# Fitting a minibinder to HigB1

A tryptophan in a loop, just beyond a proline-rich N-terminus, was our landmark on HigB1, a probable endoribonuclease from Mycobacterium tuberculosis.

Here was the target: MPPPDPAAMGTWKFFRASVDGRPVFKKEFDKLPDQARAALIVLMQRYLVGDLAAGSIKPIRGDILELRWHEANNHFRVLFFRWGQHPVALTAFYKNQQKTPKTKIETALDRQKIWKRAFGDTPPI

And here was the starting minibinder, 63 residues long: MTKEEIEEFLKKLGFDPKFASKIAKYLFKLYKSYKLDDEELLKYIKKYAKAEKILIKFIDNEQ

Folding the sequences together gives this model.
């Protein structure tokens, strides 16, 4: 079995509505506490190399996946989808409940559509 | 290469030591699982370095 092609390794993308658009995901992510931001970045790294613990990722709806981290009762989430080899981070939020709010899911689905319209259904080769 | 040699190389490339350790573990598994030679392993190191730089830049430069 041949080894994976290094060119097939993806990189994280961060939602904006257009090539020159505002850094929408970054602004949401920066509102999270320092510990949550650091932990979520570590999880993003581990995602790229397939080294995530069970329960760190949950399918939510359609192609939307949820990257999950918590400390005590404080739950932090990133909703993303796979754009070919690239994970695209769509929205980041805090929650104080187990269930992902419907509004966050709807935001992620809408942003996925916006991303594909702006950047294509699949990444360029 | 050993896992420790990969880790030290990643640190020389500017990776945070905590991240370098985790990346080196993955790269060593890949190296052993596919019986890569050192040149092949270096290609993966370079690709992961690019991916890691994006995440570090996201944290540091995009306040």
């Amino acid at each position: 079995m041949p080894p994976p092609d290094p060119a097939a390794m993806g990189t994280w993308k961060f939602f904006r509505a257009s090539v020159d658009g505002r850094p929408v995901f970054k602004k949401e992510f920066d509102k999270l506490p320092d510990q949550a931001r650091a932990a979520l970045i570590v999880l993003m790294q581990r995602y790229l190399v397939g080294d995530l613990a069970a329960g760190s990722i949950k399918p939510i709806r359609g192609d939307i996946l949820e990257l999950r981290w918590h400390e005590a009762n404080n739950h932090f989430r990133v909703l993303f989808f796979r754009w070919g080899q690239h994970p695209v981070a769509l929205t980041a939020f805090y929650k104080n409940q187990q269930k992902t709010p419907k509004t966050k899911i709807e935001t992620a689905l809408d942003r996925q559509k916006i991303w594909k319209r702006a950047f294509g259904d699949t990444p360029p080769i | 290469m050993t896992k420790e040699e990969i880790e030290e190389f990643l640190k020389k490339l500017g990776f945070d030591p905590k991240f370098a350790s985790k990346i080196a573990k993955y790269l060593f598994k890949l190296y052993k699982s596919y019986k890569l030679d050192d040149e092949e392993l270096l290609k993966y190191i370079k690709k992961y370095a690019k991916a890691e730089k994006i995440l570090i830049k996201f944290i540091d430069n995009e306040q």

Every structure, and every verdict on binding, came from computation rather than measurement. Each variant carried substitutions in the binder and was compared with the best so far, the working design. At first that was the starting sequence, which could not be placed reliably on the target.

## Tyr26Leu and Tyr48His

We began with tyrosines in helices 2 and 3, neither with known contacts. Replacing them with leucine and histidine was predicted to diminish binding. The variant had no dependable pose either, so the starting sequence stayed.

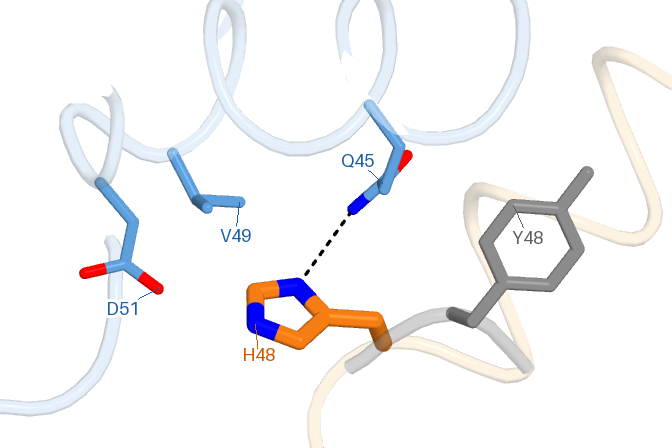
Tyr48His with target Gln45, Val49 and Asp51, the old binder laid onto the new pose (old side chain gray, new orange, target residues blue). Dashes in these pictures mark polar contacts in a single prediction; the description keeps to bonds found in a majority of the models.

## Phe58Val and Gln63Tyr

This variant removed a ring from helix 3 and added one at the C-terminus, where the old residues' partners were likewise unknown. Predicted binding diminished, with no trustworthy structure to say why.

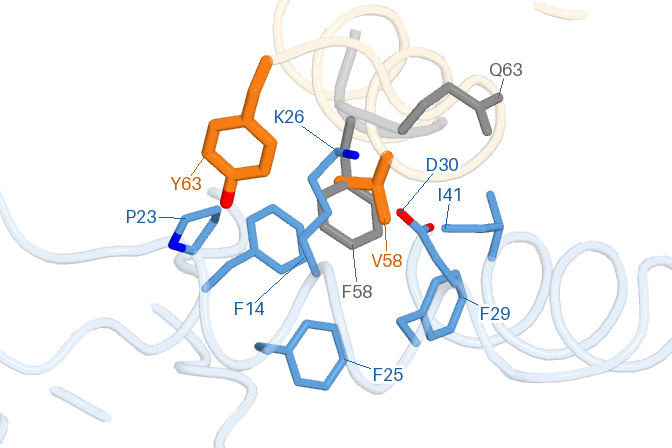
Phe58Val and Gln63Tyr with target Phe14, Phe25, Lys26 and Phe29.

## Ala51Ser, Phe58Ile and Ile59Phe

In the still unplaced helix 3, two hydrophobic neighbors traded places and an alanine gained a hydroxyl. The combination was predicted to diminish binding, and the pose remained uncertain.

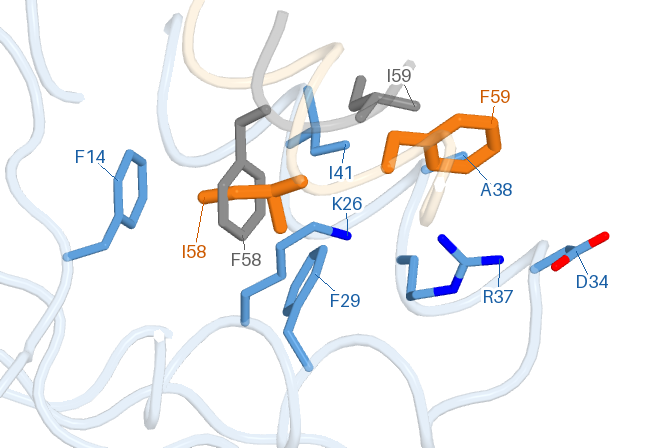
Phe58Ile and Ile59Phe with target Phe14, Phe29 and Ile41.

## Tyr44Gln, Tyr48Gln, Phe58Lys and Ile59Val

Here three aromatics in helix 3 became flexible polar residues, and an isoleucine was shortened. Binding was expected to diminish. Lost hydrophobic surface may have mattered, but there were no reliable contacts to check.

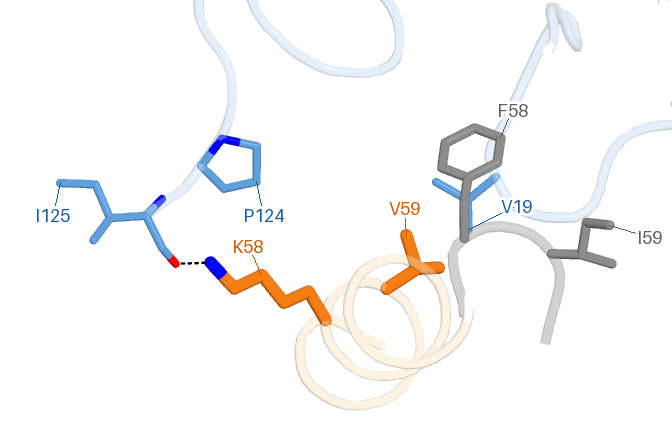
Phe58Lys and Ile59Val with target Val19, Pro124 and Ile125, the old binder laid onto the new pose.

## Tyr26Ile, Tyr44Leu and Ala51Met

What about nonpolar side chains without rings, in place of two tyrosines and an alanine? These too diminished computed binding, and no clear interface emerged.

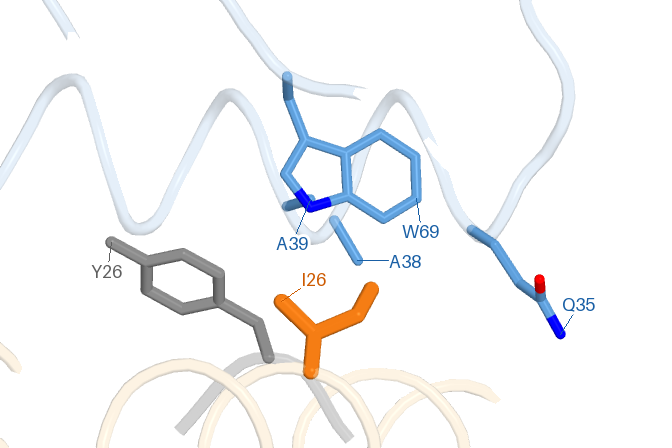
Tyr26Ile with target Gln35, Ala38, Ala39 and Trp69, the old binder overlaid on the new pose.

## Tyr26Ile, Tyr44Leu, Tyr48Thr and Ala51Arg

The same two tyrosine substitutions returned, now with a threonine and an arginine in helix 3. The prediction was diminished binding, again without a credible pose to explain it.

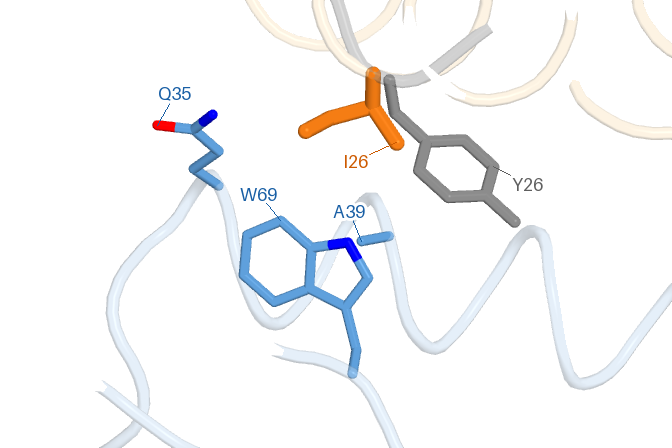
Tyr26Ile with target Gln35, Ala39 and Trp69, the old binder overlaid on the new pose.

## Ala51Phe, Ile54Lys and Glu62Gly

Helix 3 received a ring and a positive charge, while the tail gave up a negative one. Together they were predicted to diminish binding. Contacts were uncertain both before and after.

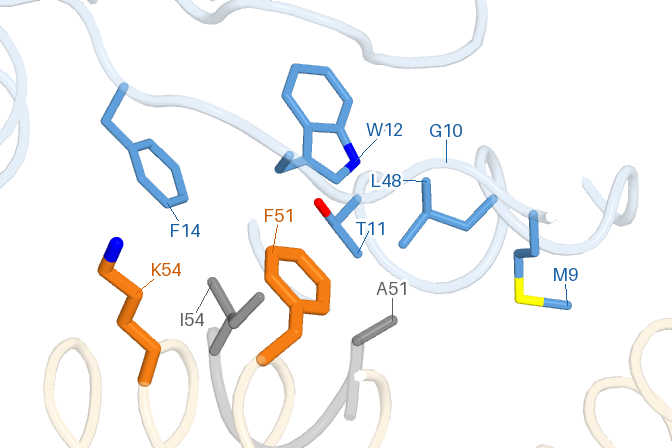
Ala51Phe and Ile54Lys with target Met9, Trp12, Phe14 and Leu48.

## Tyr34Val, Lys43Leu, Tyr48Val and Ala51Ser

Valines replaced a tyrosine each in helices 2 and 3, alongside a new leucine and serine. Modelled binding diminished, and the binder's placement stayed unresolved.

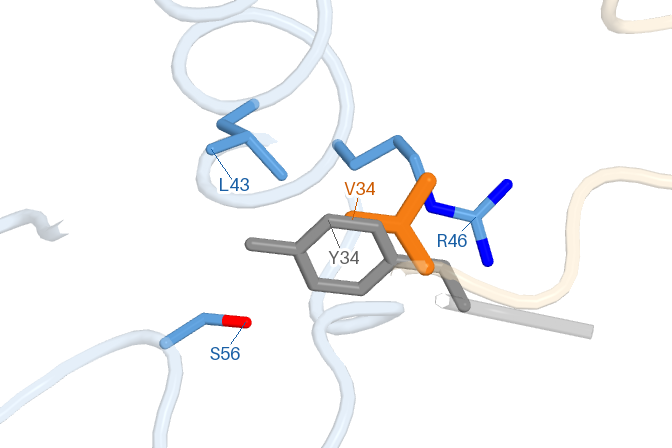
Tyr34Val with target Leu43, Arg46 and Ser56, the old binder laid onto the new pose.

## Leu36Ile, Tyr44Lys, Glu52Phe and Phe58Leu

This variant altered a loop residue and three positions in helix 3, none with established partners. It was predicted to diminish binding, for reasons its doubtful pose could not reveal. The starting sequence remained the working design.

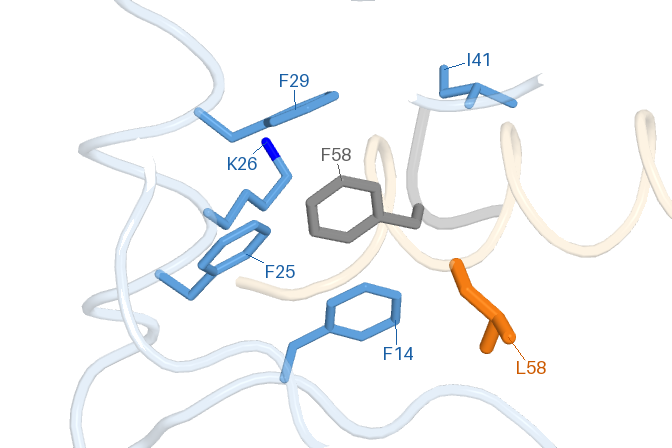
Phe58Leu with target Phe14, Phe25, Phe29 and Ile41.

## Lys18Val, Phe19Tyr, Lys22Ala and Phe58Lys

In helix 2, two lysines became small and nonpolar and a phenylalanine gained a hydroxyl, while helix 3 took a lysine. The old contacts were unknown. This set was predicted to boost binding greatly, and it became the working design.

Now we had a credible interface. Binder Val18 lay against target Asp34, Gln35 and Ala38, binder Tyr19 against target Ala38 and Ile41, and binder Ala22 against that same alanine. Short side chains plausibly let the helices approach where long, charged ones could not.

Binder Lys58 hydrogen-bonded to the backbone of our landmark, target Trp12, and leaned on target Phe14, despite the like charge of target Lys13 nearby. But Phe58Lys had also appeared in a losing variant, and no single substitution could take the credit.

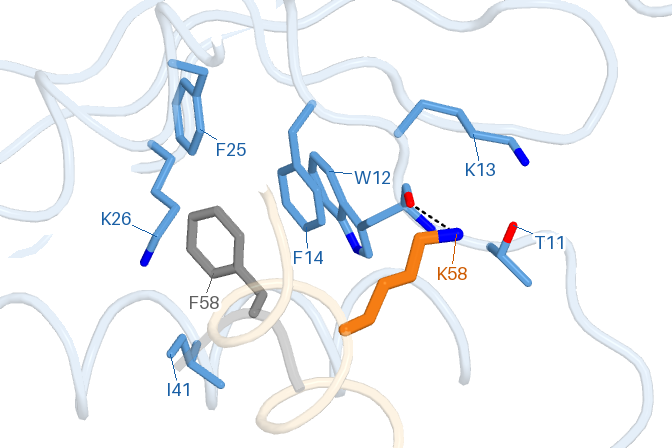
Phe58Lys with target Thr11, Trp12, Lys13 and Phe14.

## Tyr44Arg, Glu52Thr and Leu55Gln

Binder Tyr44 had touched target Pro3 and Pro6 and hydrogen-bonded to the Pro4 backbone. Binder Glu52 had rested on target Val42 and Gln45, and binder Leu55 among target Trp12, Ile41, Met44 and Gln45. Replacing all three was predicted to diminish binding sharply, so the working design stood.

Binder Arg44 formed a salt bridge with target Asp5 and a hydrogen bond to the Pro3 backbone, and binder Thr52 hydrogen-bonded to target Gln45. Binder Gln55, however, lost target Trp12 and sat among target Phe14, Ile41 and Met44. An amide in such greasy surroundings may have cost more than the new polar bonds repaid.

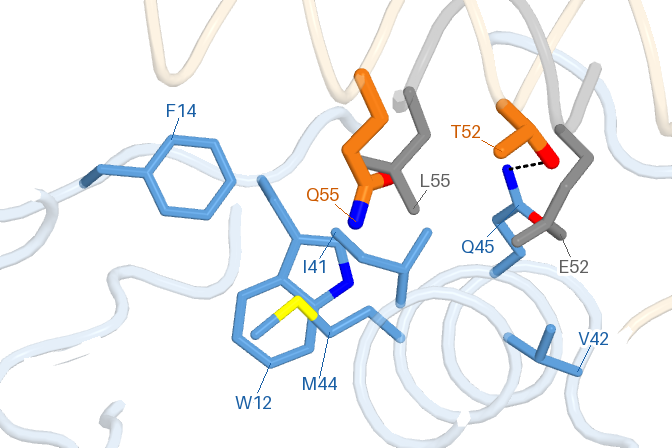
Leu55Gln and Glu52Thr with target Trp12, Ile41, Val42, Met44 and Gln45.

## Leu30Phe, Tyr34Asn, Tyr48Gln and Ile59Val

Binder Leu30 had touched target Pro3, and binder Tyr34 had stretched along target Met1 through Pro4. Binder Tyr48 had met target Gln45, while binder Ile59 nestled against target Phe14, Phe25 and Phe29. Computed binding diminished greatly with these substitutions, and the variant was dropped.

The pose became unreliable again. Aromatic rings stack well on prolines, so losing the binder's Tyr34 was one suspect, and shortening its Ile59 beside the target's phenylalanines was another.

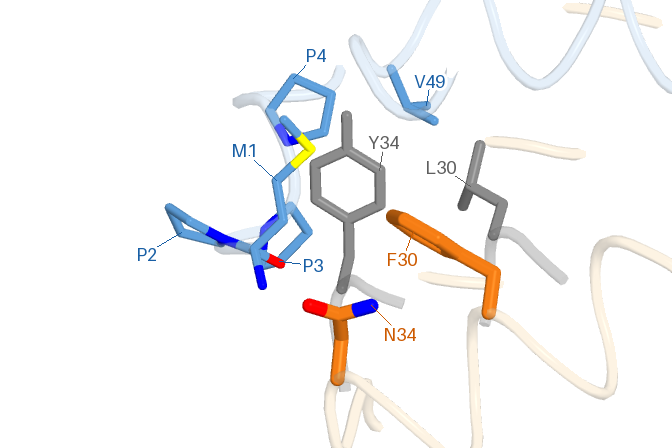
Tyr34Asn and Leu30Phe with target Met1 through Pro4 and Val49, the old binder laid onto the new pose.

## Leu30Phe, Glu52Phe and Asp60Glu

Again, binder Leu30 had rested on target Pro3, and binder Glu52 on target Val42 and Gln45. Binder Asp60 had only grazed target Lys26. The trio was predicted to boost binding and was carried forward.

Binder Phe52 kept the glutamate's partners and also reached target Ile41, so a ring probably suited this largely nonpolar patch better. Binder Phe30 stayed on target Pro3, Glu60 remained marginal, and the hydrogen bond to the target's Pro4 backbone passed from binder Tyr44 to Tyr48. Both new phenylalanines had featured in losing variants, so their company evidently mattered.

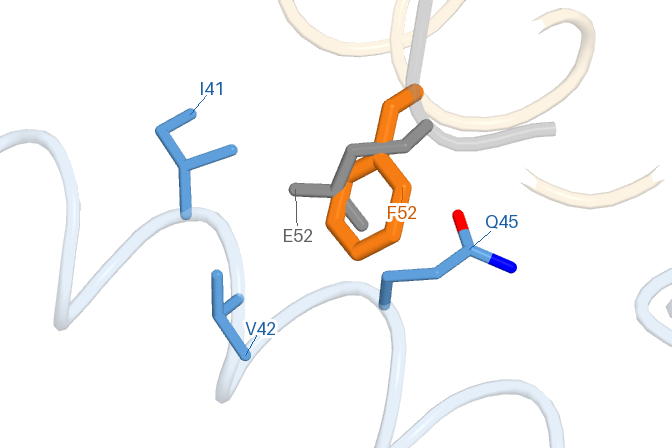
Glu52Phe with target Ile41, Val42 and Gln45.

## Lys29Glu and Ser33Lys

In helix 2, binder Lys29 had sat near another positive charge, target Arg46, while binder Ser33 had no consistent partner. The pair of substitutions gave a slight predicted boost to binding and was kept.

Binder Glu29 now formed a salt bridge with target Arg46, and binder Lys33 with target Asp51. Elsewhere, binder Phe30 reached target Pro4, binder Ala51 met target Pro6, and binder Lys58 hydrogen-bonded to target Thr11. Matching the charges likely helped, though perhaps only modestly because water competes for such groups.

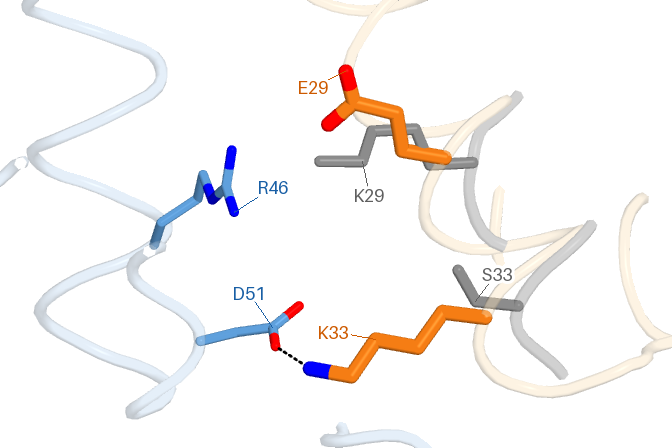
Lys29Glu and Ser33Lys with target Arg46 and Asp51.

## The substitutions taken together

That variant was the best overall, with predicted binding far above that of the start: MTKEEIEEFLKKLGFDPVYASAIAKYLFEFYKKYKLDDEELLKYIKKYAKAFKILIKKIENEQ

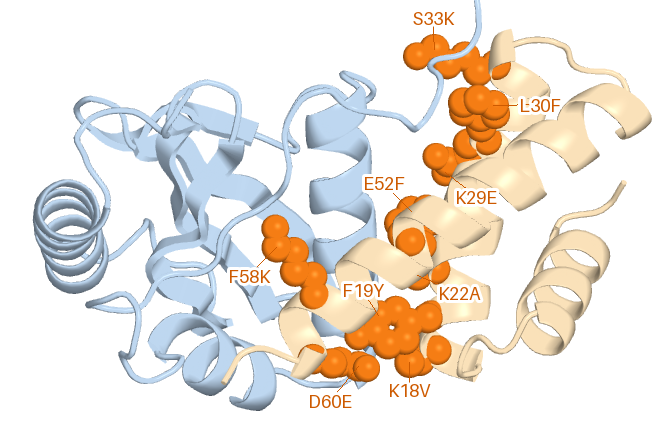
The whole final complex, with the target pale blue, the binder pale orange and side chains that differ from the start as orange spheres.

So what did HigB1 want? Substitutions always came in groups, so these lessons were inferences. Against the target helix bearing Ala38 and Ile41, the predictions favored small nonpolar side chains at binder positions 18 and 22, rings at 19 and 52, and leucine at 55, which also reached target Trp12. They favored aromatics at binder positions 30, 34, 44 and 48 along the target's prolines, isoleucine at 59 against its phenylalanines, and lysine at 58 to hydrogen-bond with its tryptophan loop. Around target Arg46 and Asp51, they favored binder Tyr26, an acid at 29 and a base at 33.

They disfavored combinations that stripped the binder's interface tyrosines, made position 55 polar, or left long, charged side chains at 18 and 22.